A nanobody against chorismate pyruvate-lyase

Our target is chorismate pyruvate-lyase from Pseudomonadaceae: MLPLYEGWQVLRPDECAALDLPEGVQGWVREVYLRGHGEPWVFARSVAGKSSLQEGGLNMDELGNRSLGELLFSDQAFERGALQVCHYPRNWLPQADQVDHLWARRSRFVRGKLSVLVAEVFLPKLWAALGARSENN

Our starting binder is a nanobody of 118 residues: QVQLVESGGGLVQAGGSLRLSCAASGFTLYILFMAWFRRAPGKEREFVAAIIYGGSPTFYTDSVKGRFTISRDHAKNTVSLQMNSLRPEDTAVYYCATLVSRDFYLYWGQGTRVTVSA

The predicted pose of the binder on its target:
């Protein structure tokens, strides 16, 4: 897996709202491509607030040694909240992938006090590889 | 690991309808989308339809638009393909497929046969 970014950021206002956090708080951010046949098929952005990570019983040093995605997928105690689906704003995509009207989904994963927001954007190369075209542009 | 089981195939006259179902089990919380593909005799497998988990965005190959409808039914791990106005060229083995974010592999079912007679 080739992470595009992993580190602390001030979370976007929409992310704070989805995580029930005040605007302007810092969170841990992980951005990756999920690849099929070497091509970027999904852009994934996972975010968690600093207080949520601390209160969830994880030391930030321990998290730094483990990927946020590994934590989510290795611990079946996470409950997944409602999925939201929308067109992803082009300006939130990596510069190489900035196009309008890409479909994305987002949900909040919860385990105790730990809360993680995951967004997954379906990139054009995925649909091309499947021989598909979106009917809902 | 995800397992997929298709059902609902059969023999139908041209102009008729069939409804296919695909039941998913395993790491179903990590399903990104469900799709239908088909393989006609002597041809390569081709995409038919897909639905993104979490909403209603759907995708169709041109030859089935307006005739086939992909949907998630009441059982959240089950996806259906309603096939109306069937034509002999729709004759194929239909496969359910899914992409799973945990291991990022495309999983396939074993297929269900659809035969459309003239």
């Amino acid at each position: 897996m080739l992470p595009l970014y992993e580190g602390w950021q001030v979370l976007r206002p929409d992310e704070c709202a989805a995580l029930d956090l005040p605007e302007g708080v810092q969170g841990w951010v992980r951005e990756v491509y999920l690849r099929g046949h070497g091509e970027p098929w999904v852009f994934a952005r996972s975010v968690a607030g600093k207080s949520s990570l601390q209160e969830g019983g994880l030391n930030m040093d321990e998290l730094g040694n483990r990927s946020l995605g590994e934590l989510l997928f290795s611990d079946q105690a996470f409950e997944r909240g409602a999925l939201q689906v929308c067109h992803y704003p082009r300006n939130w995509l990596p510069q190489a992938d900035q196009v309008d009207h890409l479909w994305a989904r987002r949900s909040r994963f919860v385990r105790g006090k730990l809360s993680v927001l995951v967004a997954e954007v379906f990139l054009p190369k995925l649909w091309a590889a499947l021989g598909a075209r979106s009917e809902n542009n | 690991q995800v397992q997929l089981v298709e059902s609902g195939g059969g023999l139908v006259q041209a102009g008729g309808s069939l409804r296919l179902s695909c039941a998913a089990s395993g790491f179903t919380l990590y399903i990104l989308f469900m799709a239908w593909f088909r393989r006609a005799p002597g041809k390569e497998r081709e995409f038919v339809a897909a639905i993104i988990y979490g909403g209603s965005p759907t995708f169709y190959t041109d030859s089935v638009k307006g005739r086939f409808t992909i949907s998630r039914d009441h059982a959240k791990n089950t996806v259906s393909l309603q096939m109306n106005s069937l034509r002999p060229e729709d004759t194929a083995v239909y496969y359910c497929a899914t992409l799973v974010s945990r291991d990022f592999y495309l999983y396939w079912g074993q297929g269900t046969r659809v035969t459309v007679s003239a």

The site spans helices, strands and loops. The target offers hydrophobic side chains, including W41, F73, W103, F122, W127 and L130, among charged ones such as R80, R105 and E120. The nanobody meets them with its three binding loops, CDR1 to CDR3, and part of its framework. Numbering runs sequentially along each chain and follows no antibody scheme. Every structure and binding outcome here is computed, and none has been measured. We compare each mutant with the best design so far, which we call the working design.

1. We begin with Y30F in CDR1 and Y105K in CDR3, and predicted affinity rises. The binder's Y30 rests against target F73; without the hydroxyl, F30 keeps that contact and also reaches target F109. Binder position 105 has no stable contact before or after. A plain phenyl ring plausibly suits these aromatic neighbours, but we cannot divide the credit between the substitutions. Both enter the working design.

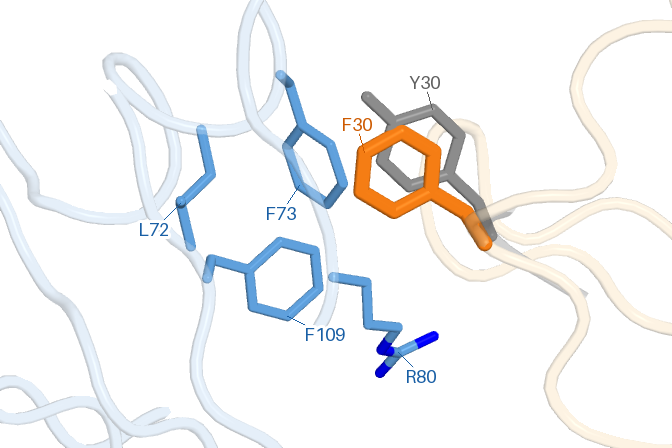
Y30F near target L72, F73, R80 and F109, with the old side chain in gray, the new one in orange and target residues in blue. Here and below, any dashes link polar atoms that lie close in one sampled model; the text follows the consensus of the predictions, so the two can differ.

2. Next come Y53F in CDR2 and S101D in CDR3, which leave predicted affinity about the same. Binder residue 53 keeps its backbone hydrogen bond to target R105. Where S101 only grazes target F73 and E120, D101 presses against them and forms salt bridges with target R80 and R105. It also puts a negative charge beside that of E120, so attraction and repulsion may cancel. We keep neither substitution.

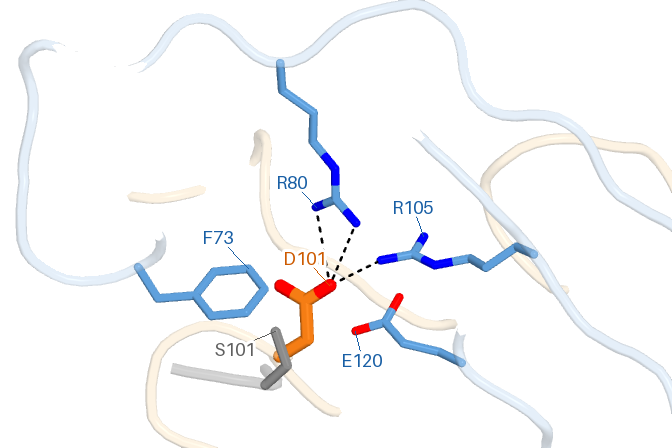
S101D among target F73, R80, R105 and E120.

3. With Y53F alone, predicted affinity is again essentially unchanged. The hydrogen bond to target R105 comes from the binder's backbone, so it survives the loss of the hydroxyl. Elsewhere, binder Y60 picks up a contact with target E135, to no evident benefit. The working design keeps its tyrosine.

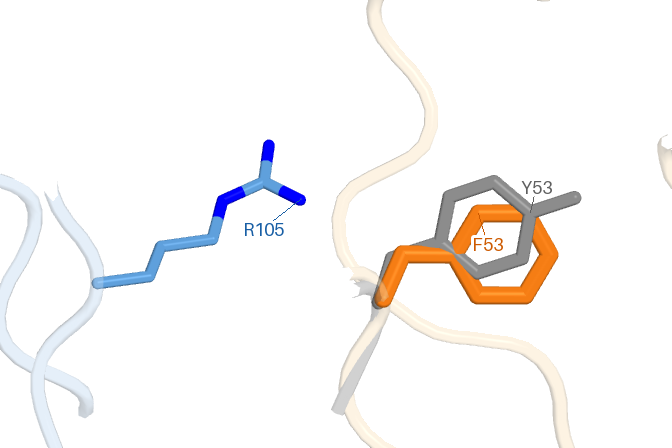
Y53F beside target R105.

4. Now we make L106F in CDR3, and predicted affinity increases. In the working design the leucine has no lasting contact with the target, whereas the phenylalanine reaches target W41, probably because a larger, flat side chain pairs well with tryptophan. Farther away, binder F59 meets target R133, and binder Y60 gains a backbone hydrogen bond with R133 and a contact with target E135, while binder F47 leaves target G131. We carry L106F forward.

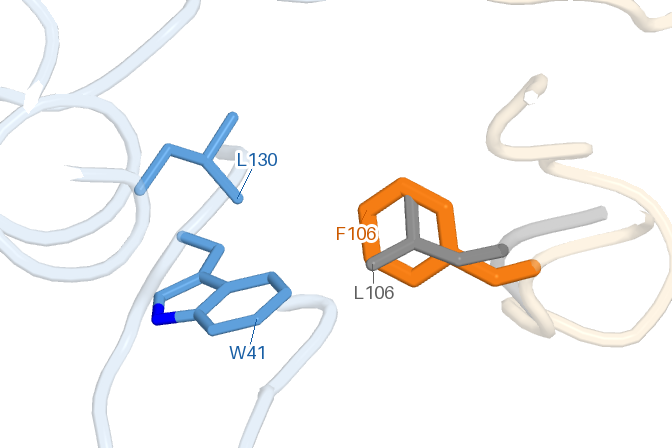
L106F with target W41 and L130.

5. The substitution F33P in CDR1 makes predicted affinity fall sharply. The binder's F33 lies against L126, W127 and L130, a hydrophobic stretch of target helix. The mutant cannot be placed reliably on the target, so we have no new contacts to read. Proline removes the aromatic ring and constrains the backbone, and either could matter. We keep F33.

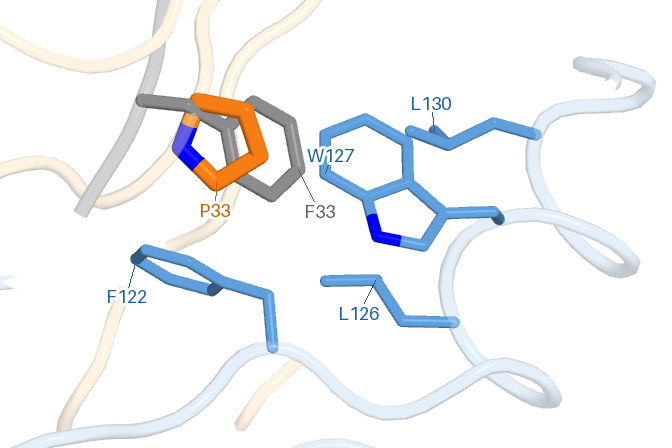
F33P with target F122, L126, W127 and L130.

6. This mutant combines A50V and Y53R, both in CDR2, and predicted affinity decreases greatly. V50 makes fuller contact with target W127 than alanine does. R53, however, only brushes target L83, V85 and R105, and the backbone hydrogen bond to R105 disappears, as does the one between binder Y60 and target R133. The new arginine may be repelled by R105, or the valine may crowd the loop. We discard the pair.

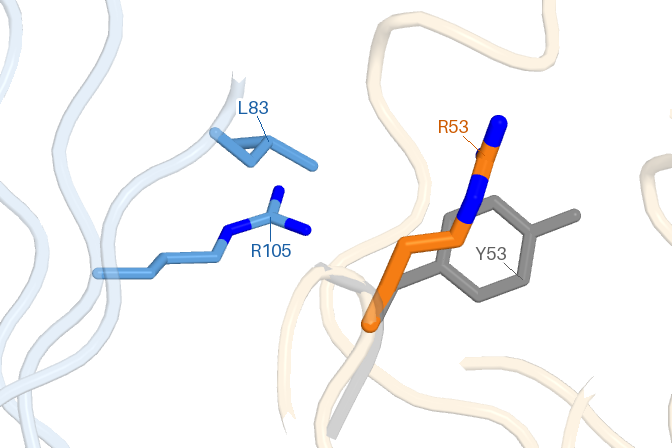
Y53R near target L83 and R105.

7. With F33R in CDR1 and R102M in CDR3, predicted affinity falls steeply. In the working design, F33 covers target L126, W127 and L130, while R102 leans on target F73 and hydrogen-bonds to its backbone. No trustworthy arrangement emerges for the mutant, so we reason from chemistry: arginine brings charge to a hydrophobic patch, and the methionine side chain cannot donate a hydrogen bond. Either might be costly, and neither is kept.

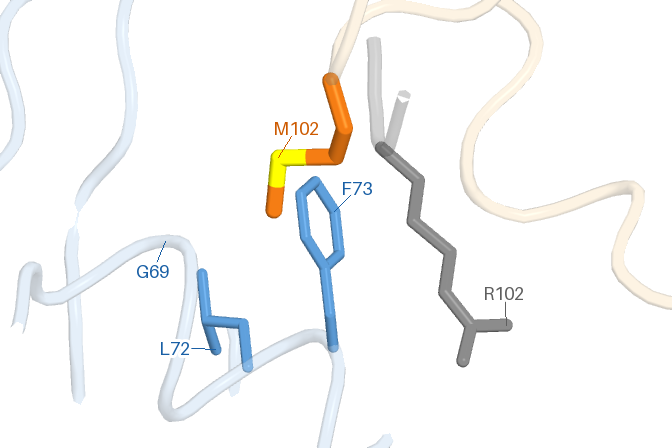
R102M near target G69, L72 and F73, with the mutant superimposed on the earlier design's pose.

8. We pair L32F in CDR1 with F59T in CDR2 and see a large decrease in predicted affinity. F32 retains the leucine's contacts with target E120 and F122 and adds R105. T59 holds none of the phenylalanine's contacts with target W127, R133 and S134, and its binder neighbour Y60 lets go of target R133 and E135. Losing that ring is a plausible cause, though extra bulk at binder position 32 may also contribute. The working design stands.

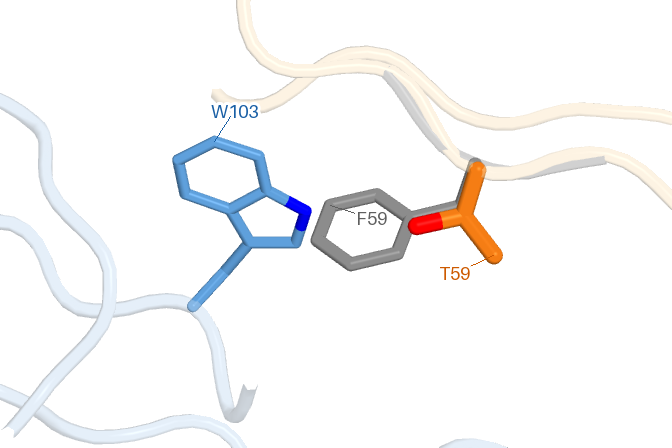
F59T near target W103, with the old binder superimposed on the new pose.

9. For L32S on its own, predicted affinity falls a long way. Serine still touches target F122 but no longer E120. Elsewhere, binder F104 loses target R35 and binder F106 gains target L130. Because this substitution comes alone, we can say that binder position 32 matters, probably because a small polar side chain cannot fill the space beside F122 as leucine does. L32 stays.

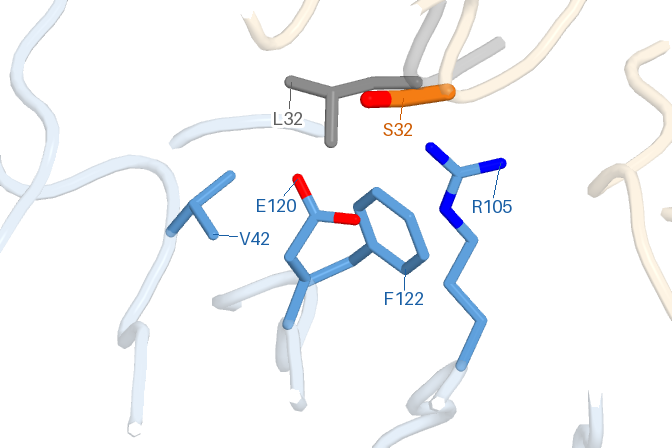
L32S among target V42, R105, E120 and F122.

10. In CDR3 we make F104M, and predicted affinity rises. Phenylalanine contacts L34, R35, W41 and V42 on the target's strands; methionine keeps all but V42. Binder I52 also loses target W127, so the contacts alone do not explain the gain. Perhaps a flexible hydrophobic chain settles onto this surface more comfortably than a rigid ring. F104M joins the working design.

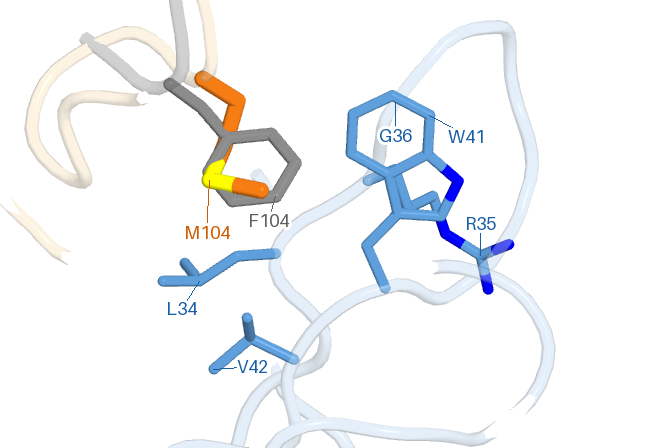
F104M against target L34, R35, G36, W41 and V42.

11. We return to F33P, now alongside M104, and predicted affinity again decreases sharply. This time we can inspect the contacts: proline touches target F122 but gives up L126, W127 and L130. The backbone hydrogen bonds from binder T58 and Y60 to target E135 and R133 also vanish. This suggests that the ring of F33 both covers the target helix and helps hold the nearby interface together, and we retain it.

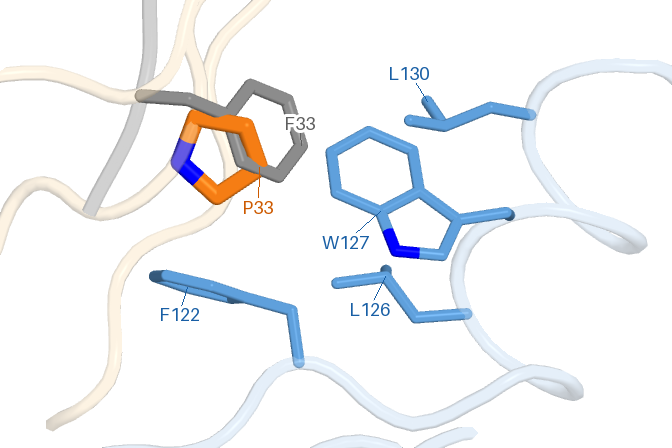
F33P beside target F122, L126, W127 and L130.

12. With L29N in CDR1, predicted affinity holds roughly steady. Asparagine gives up the leucine's packing against target R80 and F109, but the backbone hydrogen bond to R80 remains, and binder F33 gains a contact with target F122. The backbone may count for more here than the side chain. We stay with L29.

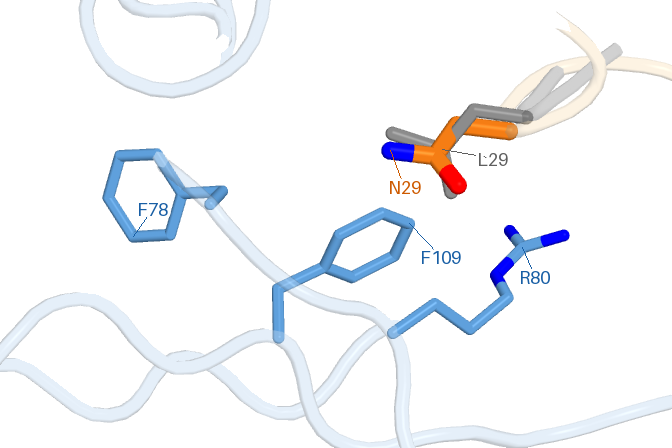
L29N near target F78, R80 and F109.

13. The next mutant is M104Y in CDR3, and the fall in predicted affinity is large. Tyrosine keeps target L34 and reaches target M1, but abandons the methionine's contacts with R35 and W41. Binder F33 also loses target W127. Since phenylalanine does reach R35 and W41 from here, the added length and polarity of the hydroxyl are a likelier problem than the ring alone. Methionine remains.

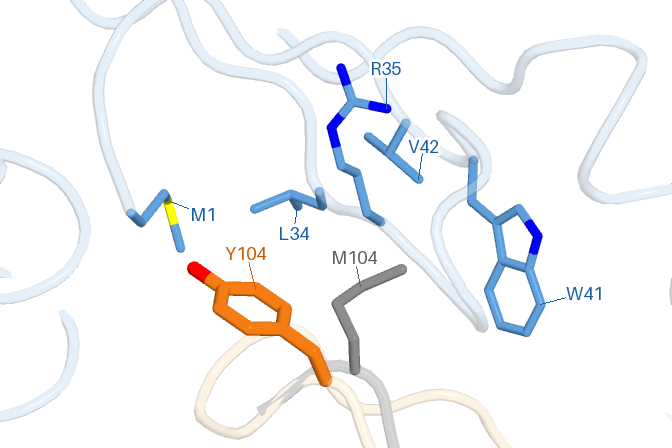
M104Y with target M1, L34, R35, W41 and V42.

14. When we combine L32F in CDR1 with F59M in CDR2, predicted affinity decreases steeply. Where L32 now touches just target F122, F32 also meets V42, R105 and E120. M59 holds target W127 but loses R133 and S134. The binder shifts on the target, and its L29 and F30 both leave target F109. The larger ring at position 32 may push the binder out of place, although no mutant tests it alone. Neither substitution goes forward.

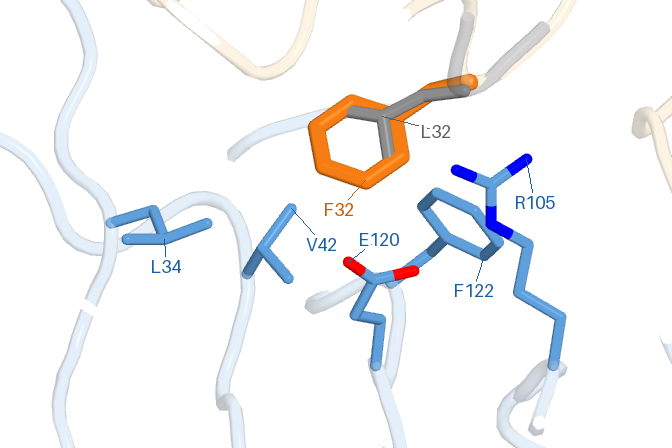
L32F among target L34, V42, R105, E120 and F122.

15. Together, F27L in CDR1 and M104G in CDR3 make predicted affinity fall heavily. L27 does not maintain the phenylalanine's contact with target Q76. Glycine, having no side chain, loses target L34 and only skims R35 and W41. Both substitutions remove packing, so either could account for the result, and we set both aside.

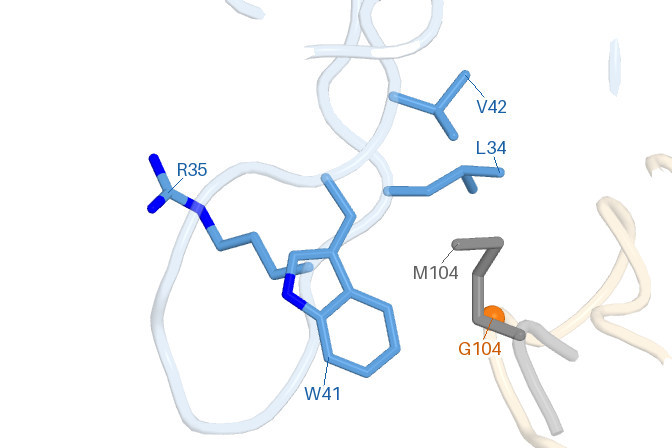
M104G near target L34, R35, W41 and V42.

16. With F106P in CDR3, predicted affinity decreases. In the working design, F106 lies against target W41 and L130, and proline makes no consistent contact with either. Other contacts rearrange, with binder F33 losing target W127 and binder I52 gaining it. The missing ring is a likely cause, perhaps along with proline's restriction of the loop. We keep F106.

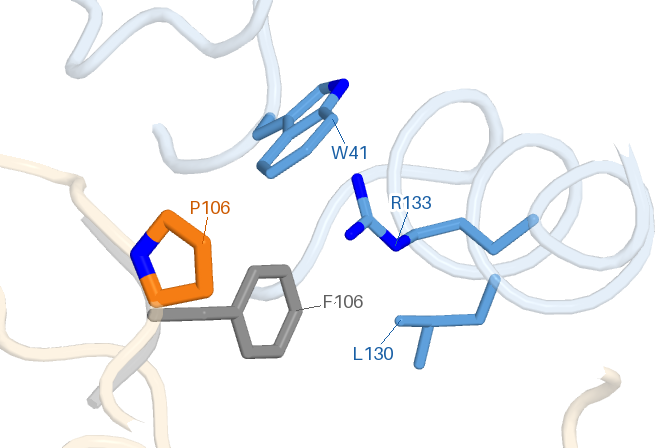
F106P with target W41, L130 and R133.

17. We make I52Y and F59Y, both in CDR2, and predicted affinity falls sharply. Y52 adds target W127 to the isoleucine's contacts with W103 and F122, while Y59 keeps target W127 but loses R133 and S134. Within the same loop, binder Y53 loses its hydrogen bond to target R105, and binder P57 leaves target V85. The extra bulk may displace CDR2, though we cannot say which tyrosine is responsible. Neither is retained.

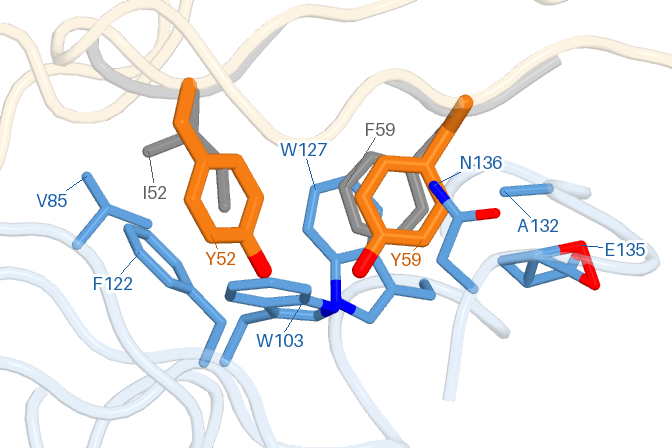
I52Y and F59Y near target V85, W103, F122, W127, A132 and E135.

The best design overall is the mutant from step 10, which carries Y30F, F104M, Y105K and L106F. Its interface is predicted with confidence, and its predicted affinity is far above that of the starting nanobody.

Here is its sequence: QVQLVESGGGLVQAGGSLRLSCAASGFTLFILFMAWFRRAPGKEREFVAAIIYGGSPTFYTDSVKGRFTISRDHAKNTVSLQMNSLRPEDTAVYYCATLVSRDMKFYWGQGTRVTVSA

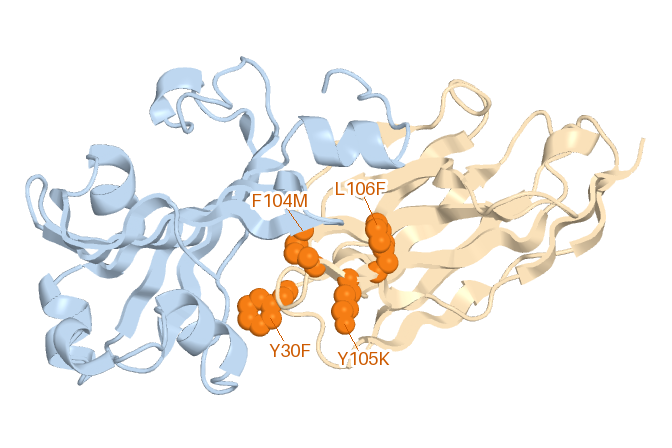
The whole final complex, with the target in pale blue, the binder in pale orange and the side chains that differ from the start as orange spheres.

So what does this target want from a binder? The predictions favor hydrophobic side chains of the appropriate size. In CDR1, that means F33 over target L126, W127 and L130, and a leucine at position 32 beside target F122. In CDR3, it means a flexible methionine at 104 against target L34, R35 and W41, and a phenylalanine at 106 against target W41 and L130. The predictions also favor binder F30 beside target F73 and F109, binder I52 against target W103 and F122, and binder F59 against target W127 and R133, although those positions change only in paired substitutions.

Around this packing, the favored design uses its backbone at positions 29, 31 and 53 to hydrogen-bond with target R80 and R105, and at 58 and 60 to pair with the target's backbone at E135 and R133. L29N and Y53F preserve their bonds and are tolerated.

The predictions disfavor proline at binder position 33 or 106, serine at 32 and tyrosine at 104. With less certainty, since the evidence comes from pairs, they argue against arginine at 33 or 53, glycine at 104, larger residues at 32 or 52, and replacing F59. Extra contacts or salt bridges do not guarantee higher predicted affinity, so judge each new side chain by what happens to the whole interface.